A review of minibinder variants against a Streptomyces WXG100 protein

The target is a WXG100 family type VII secretion target from Streptomyces, and the sequence used here may be one domain of it. Its site is a long, mostly helical surface, with nonpolar side chains running between charged ones and a pair of tryptophans at one end.

Target sequence: MGIAPQDRIESLCRNDMDAIERDVAAIKAAMKKVDEMMPRTWTGKDADHWRTAYEARMKQLKHLFETFPTEEKQLVEQARRKQEKLDQKMHGGHV

The binder has 65 residues and lays two helices along this site.

Starting design: MSRREMRRVLKNAARTLIESLVEAAKPSADPEEVKALYRSVLRDLHALVSAAQRPHVEELQRRYP

Predicted structure:
Amino acid sequence: MGIAPQDRIESLCRNDMDAIERDVAAIKAAMKKVDEMMPRTWTGKDADHWRTAYEARMKQLKHLFETFPTEEKQLVEQARRKQEKLDQKMHGGHV
Amino acid sequence: MSRREMRRVLKNAARTLIESLVEAAKPSADPEEVKALYRSVLRDLHALVSAAQRPHVEELQRRYP
């Protein structure tokens, strides 16, 4: 029998990208929890300095996460093209 | 960007977030609340913190459920 659809290169890559996005969501949820709790827990000049540095680091990370969907689509497309070339070789090079 | 590079960014992000809470706990005016928040975030992200070894761990779990 042939390769099941869920075992094709594109599907495996898409599963990896979905897992990456689940991890992004978990980190963003943790950031939100910190954003909601810290102001109620710690205030003052030292807290303001910490918060400024924290927010700068989180903004940089969020910016990186924003690029992930575009990169993921490109990787899935590359996986699809790789599978097409393998399929073509298995059928004797006919499109 | 590769899948490996994206996973490295995720692990670094989790580490950076946790380290930021550790920084807050040391000089904090209310260390018990910051420590509670740290524990909650660590619990939520513990699988991702283990993700430095996640492909290896996933293989072992599949092999020895």

Every structure and every effect on binding described here comes from computational prediction, and none is measured. Each mutant is made from the best design so far, called the reference, and compared with it. The starting design is the first reference.

1. Ala29 to Pro changes a residue in the loop between the binder's helices, where alanine only grazes target Trp42. As I read the prediction, the substitution is a large loss for binding. The mutant cannot be placed reliably on the target. So light a contact does not explain this, though proline may restrict the loop in a way this reference cannot absorb.

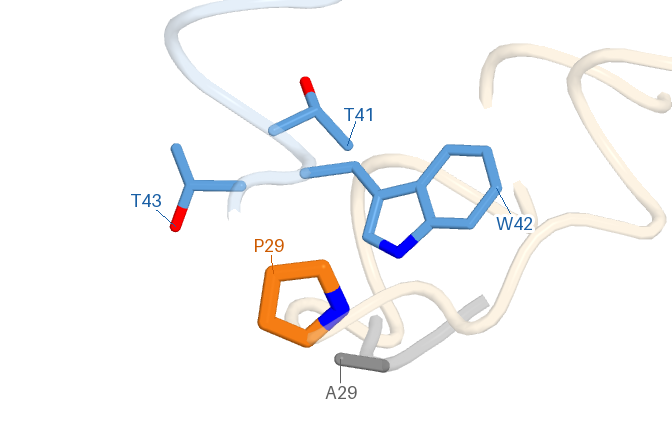
Ala29 to Pro, overlaid on the reference pose near target Thr41, Trp42 and Thr43, with the old side chain gray, the new one orange and target residues blue. In every panel, a dashed line is a polar contact in that particular model; a bond that most other predictions lack is treated as absent in the text.

2. Ala14 to Arg puts a long, charged side chain on the binder's first helix, where alanine has no consistent target contact. The substitution is a large loss for predicted binding. Arginine meets target Ala26 and Ile27, and the binder shifts. Its Tyr38 gains target Met38, but its Pro27 leaves target Trp42, its Leu45 leaves target Ile27, and its Ser40 loses a hydrogen bond to target Lys33. There is probably too little room for a long side chain.

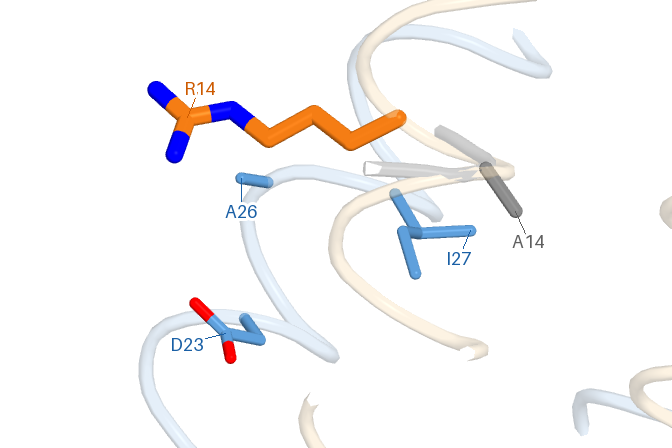
Ala14 to Arg beside target Asp23, Ala26 and Ile27, with the reference binder overlaid on the mutant.

3. Ala14 to Met gives the same position, which has no regular target partner, a flexible nonpolar side chain. The mutant's predicted affinity, set against the reference, comes out far behind. Methionine only brushes target Ala30, and the binder shifts again, separating its Met6, Leu10 and Ala24 from target Met17, Ile20 and Trp50, respectively. Since charged and nonpolar replacements both fare badly, size is the likely problem.

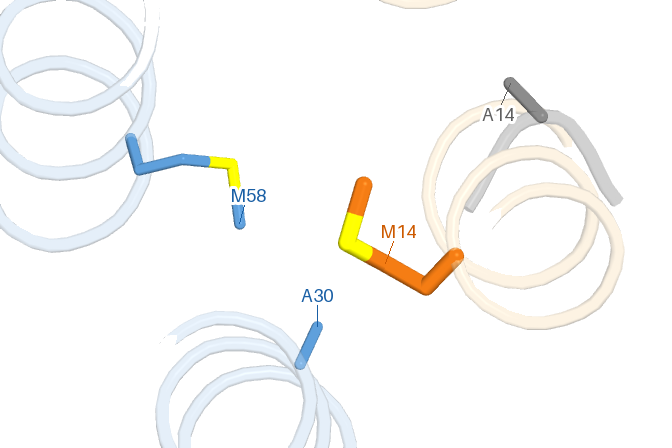
Ala14 to Met beside target Ala30 and Met58, with the reference binder overlaid on the mutant.

4. Val41 to Asp introduces an acid on the binder's second helix, where valine rests against target Ala30. When binding is computed, the substitution hurts it badly. No dependable bound arrangement emerges. A likely reason is the cost of stripping water from a carboxylate beside a methyl group that offers it no hydrogen bond.

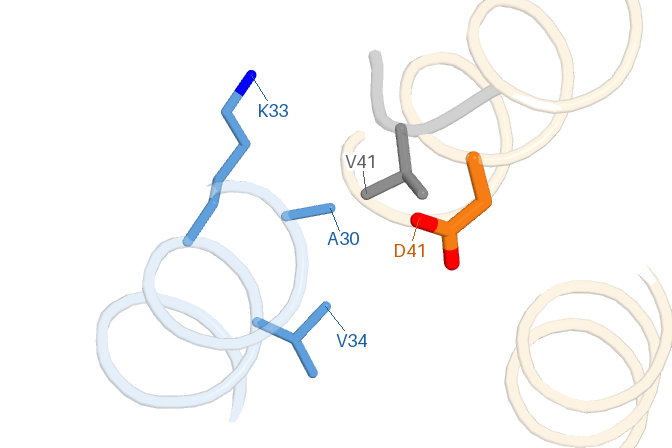
Val41 to Asp, overlaid on the reference pose near target Ala30, Lys33 and Val34.

5. Glu33 to Trp enlarges a residue early in the binder's second helix that lightly touches target Thr41. In this mutant, predicted target binding is greatly diminished. The binder's placement becomes uncertain, so no new contacts can be assigned. The indole may crowd the target, or the helix may miss a favorable negative charge near its start.

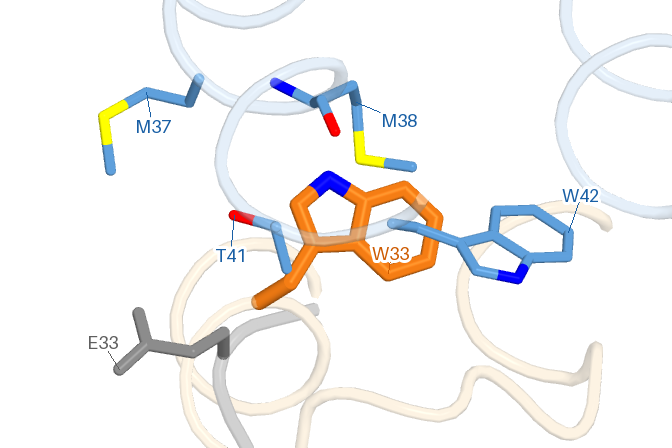
Glu33 to Trp, overlaid on the reference pose near target Met37, Met38, Thr41 and Trp42.

6. Leu10 to Tyr alters a first-helix binder residue nestled among target Ile20, Asp23, Val24, Ile27, Phe65 and Phe68. Given this substitution, the binder is expected to bind the target far worse. The prediction yields no trustworthy complex. Leucine probably fills this mostly nonpolar pocket already, leaving little room for a rigid ring tipped with a hydroxyl.

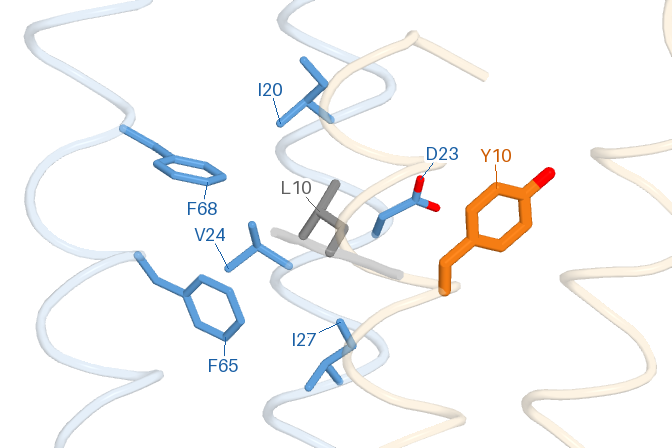
Leu10 to Tyr, overlaid on the reference pose among target Ile20, Val24, Ile27, Phe65 and Phe68.

7. Met6 to Phe places a ring on the binder's first helix, where methionine lies against target Met17, Ile20, Phe68 and Glu72. The way I see it, this is a large loss for predicted binding. The mutant has no well-defined position on the target. Both side chains are nonpolar, which points to shape: methionine can bend into spaces that a flat ring cannot.

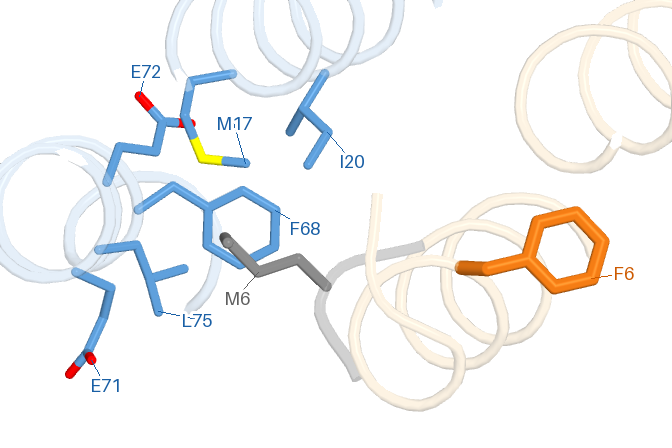
Met6 to Phe, overlaid on the reference pose near target Met17, Ile20, Phe68 and Glu72.

8. Ala24 to Ile adds bulk late in the binder's first helix, where alanine touches target Trp42 and Trp50. The substitution is predicted to be roughly binding-neutral and is not kept. Isoleucine retains Trp50 but loses Trp42, while binder Ala29 picks up target Thr41. The gain and loss plausibly cancel.

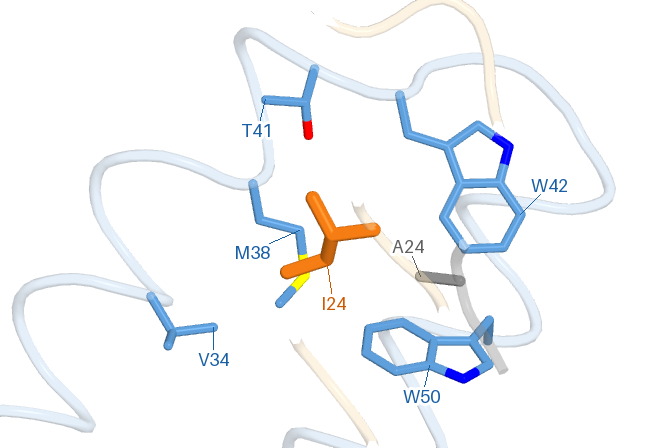
Ala24 to Ile with target Val34, Met38, Thr41, Trp42 and Trp50.

9. Met6 to Trp returns to the binder methionine that contacts target Met17, Ile20, Phe68 and Glu72. Set against the reference, this mutant's computed affinity comes out far behind. As with phenylalanine, the binder cannot be placed with confidence, which strengthens the inference that this part of the site does not accommodate bulky, rigid rings.

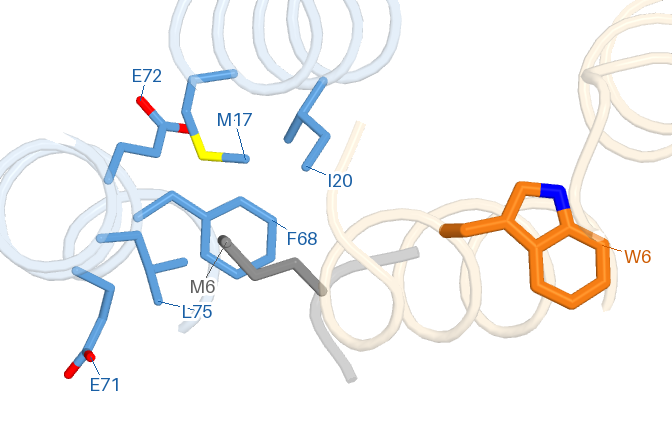
Met6 to Trp, overlaid on the reference pose near target Met17, Ile20, Phe68 and Glu72.

10. Asp44 to Leu replaces an acid on the binder's second helix that forms a salt bridge with target Lys33. Evaluated computationally, the substitution hurts binding severely. Leucine finds no lasting partner, and the binder adopts a different pose. The charge pair probably helps hold the second helix in register, which a nonpolar side chain cannot do in the same way.

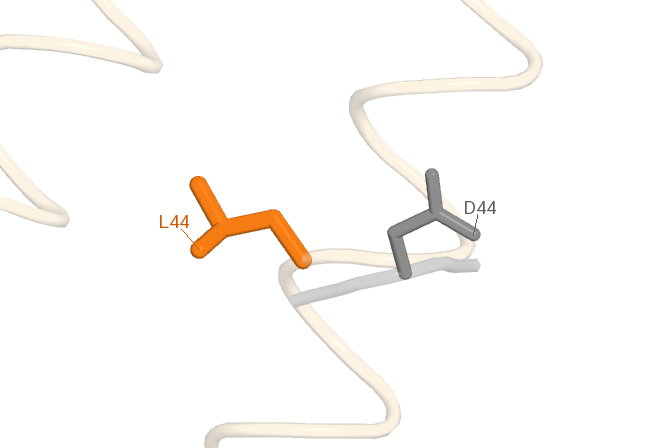
Asp44 to Leu, with the reference binder overlaid on the mutant and no target residue near enough to draw.

11. Arg3 to Val shortens a side chain at the start of the binder's first helix that lies against target Asp16 and Met17. In this mutant, predicted target binding is enhanced, and it becomes the reference, carrying Val3 forward. Valine keeps only the Asp16 contact, so the contacts alone do not explain the gain. Arginine makes no salt bridge here, and a compact side chain may cover the spot with less loss of mobility.

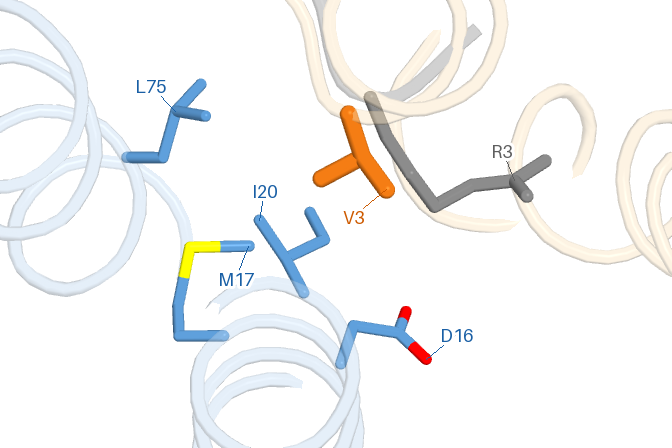
Arg3 to Val with target Asp16, Met17, Ile20 and Leu75.

12. Leu37 to Pro falls within the binder's second helix, where leucine now contacts target Lys33, Val34, Met37 and Met38. With this substitution, the binder is expected to bind much worse. Proline only skims target Met37 and Thr41. Contacts also rearrange along the first helix, where binder Leu17, for example, trades target Ala30 for Met31 and Met58. Proline offers less nonpolar surface and lacks a backbone amide hydrogen, so it likely both empties the patch and distorts the helix.

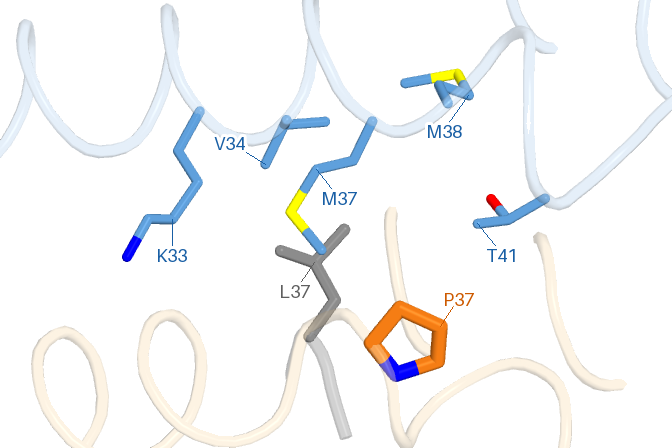
Leu37 to Pro with target Lys33, Val34, Met37, Met38 and Thr41.

13. Met6 to Asn puts a short amide where the binder's methionine now touches target Ile20, Phe68, Glu71 and Glu72. On my reading, this is a large loss for modelled binding. Asparagine holds no consistent contact, and the binder sits differently on the target. Together with the aromatic mutants, this suggests that the position needs reach, flexibility and nonpolar character at once.

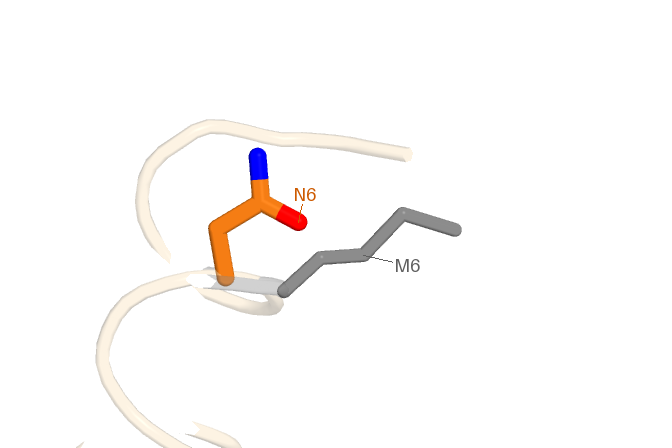
Met6 to Asn, with the reference binder overlaid on the mutant and no target residue near enough to draw.

14. Arg15 to Glu reverses a charge on the binder's first helix, at a position with no persistent target contact. The substitution is a loss for predicted binding. Glutamate makes no such contact either, so the interface offers no direct explanation. Longer-range electrostatics or interactions within the binder may be responsible.

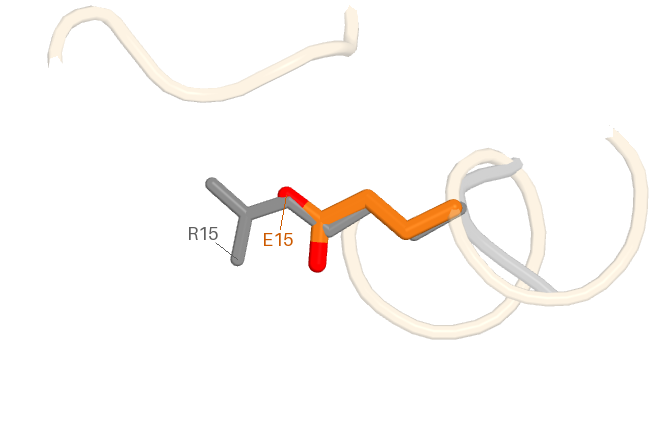
Arg15 to Glu, with no target residue near enough to draw.

15. Pro27 to Ile changes the end of the binder's first helix, where proline leans on target Trp42. Its predicted affinity comes out ahead of the reference, and this mutant, carrying both Val3 and Ile27, takes over that role. Isoleucine keeps Trp42 and also reaches target Asp46. Binder Leu21 gains target Trp50 and binder Val34 gains target Thr41, while binder Val41 leaves target Ala30. A larger side chain on a less constrained backbone probably lets this end settle more closely against the tryptophans.

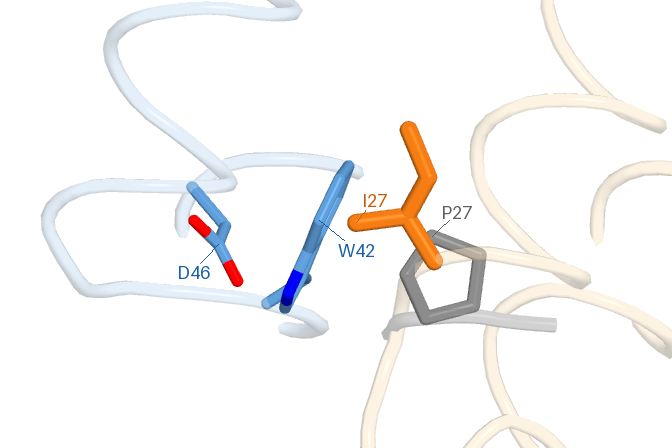
Pro27 to Ile with target Trp42 and Asp46.

16. Ala29 to Pro is now made in the current reference, where the binder's loop alanine has no regular target contact. When binding is computed, the substitution neither helps nor hurts appreciably, and it is not kept. Proline rests against target Trp42. The same substitution is very costly in the starting design, so context matters. The removal of nearby binder Pro27 may leave the loop freer to accept a proline, although the two backgrounds also differ at position 3.

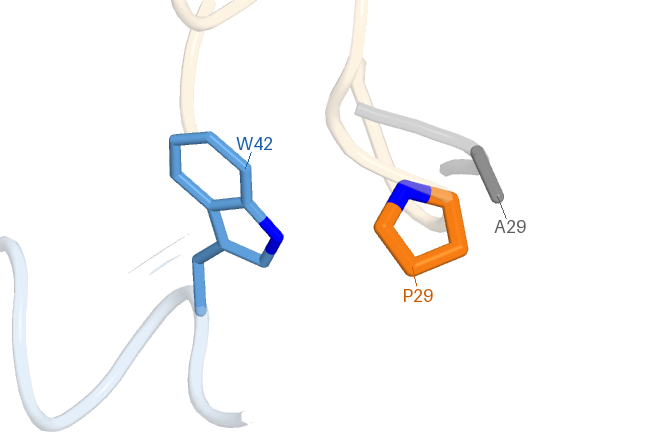
Ala29 to Pro with target Trp42.

17. Val9 to Ala trims a side chain on the binder's first helix that contacts target Leu64 and Phe68. In this mutant, predicted target binding is about preserved, and the reference stays. Alanine only just reaches the same residues. Valine's packing may contribute little, or alanine's greater preference for helices may offset its loss.

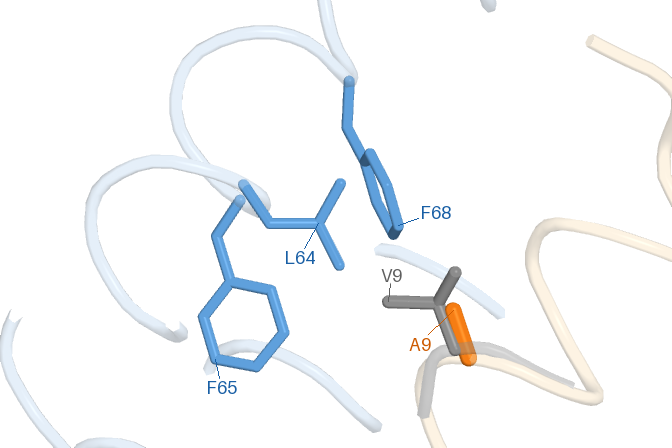
Val9 to Ala with target Leu64, Phe65 and Phe68.

18. Glu23 to Asp shortens an acid on the binder's first helix that, in this reference, lies against target Trp50 and forms a salt bridge with target Arg57. Given this substitution, the binder is expected to bind much as before, and Glu23 stays. Aspartate loses the bridge and only grazes Trp50. The charge pair therefore seems to add little, perhaps because water competes for both partners.

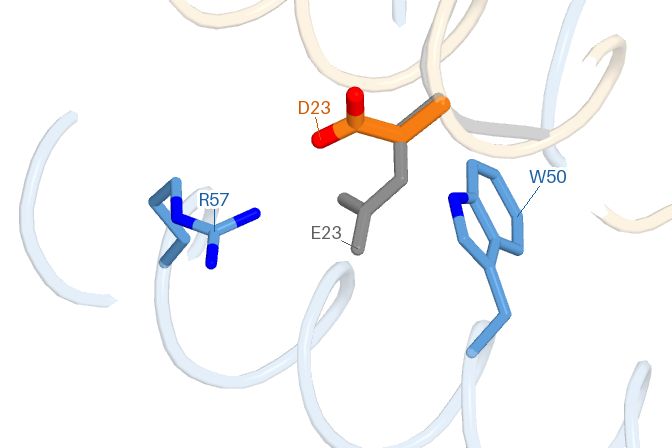
Glu23 to Asp with target Trp50 and Arg57.

19. Val3 to Leu lengthens the binder side chain that touches target Asp16. As I see it, this is a non-event for predicted binding, and Val3 stays. Leucine keeps Asp16 and adds target Ile20 without a clear benefit. Either aliphatic residue appears to serve at this edge of the site.

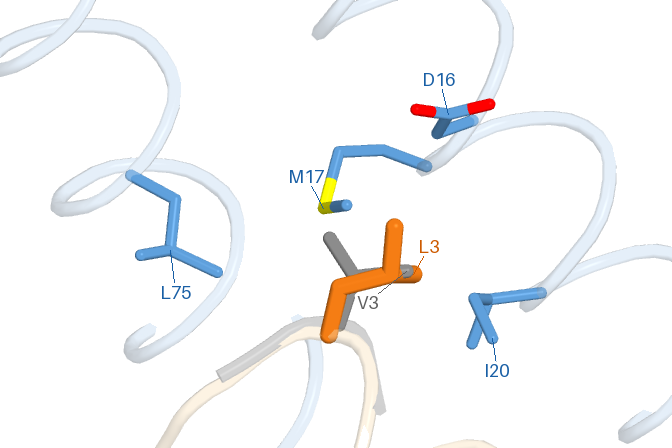
Val3 to Leu with target Asp16, Met17, Ile20 and Leu75.

The best design overall is mutant 15, which combines Arg3 to Val with Pro27 to Ile. Its predicted binding is far better than that of the starting design, and its interface is modelled with confidence.

Final design: MSVREMRRVLKNAARTLIESLVEAAKISADPEEVKALYRSVLRDLHALVSAAQRPHVEELQRRYP

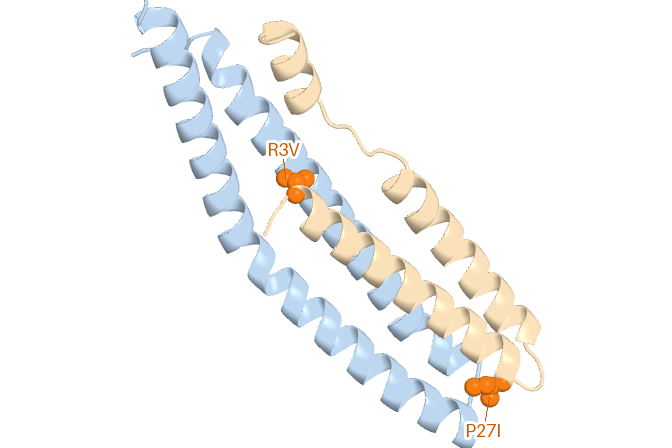
The whole final complex, with the target pale blue, the binder pale orange and the side chains that differ from the start as orange spheres.

The predictions favor a binder that lays aliphatic side chains along the target's nonpolar surface. Binder position 6 does best with flexible methionine against target Ile20 and Phe68, position 10 with leucine in the neighboring pocket, and position 37 with leucine against target Met37 and Met38. At the ends of the first helix, they favor valine or leucine over arginine at position 3, and isoleucine over proline at position 27, beside target Trp42. The salt bridge from binder Asp44 to target Lys33 appears worth keeping, whereas the one from binder Glu23 to target Arg57 seems dispensable. The binder also tolerates alanine at position 9 and isoleucine at position 24.

Within the binder, the predictions disfavor aromatic rings at positions 6, 10 and 33, a short polar residue at 6, long side chains in place of Ala14, and acids in place of Arg15 or Val41. They also disfavor proline within the second helix at position 37, and accept it at loop position 29 only in the design that already carries Val3 and Ile27.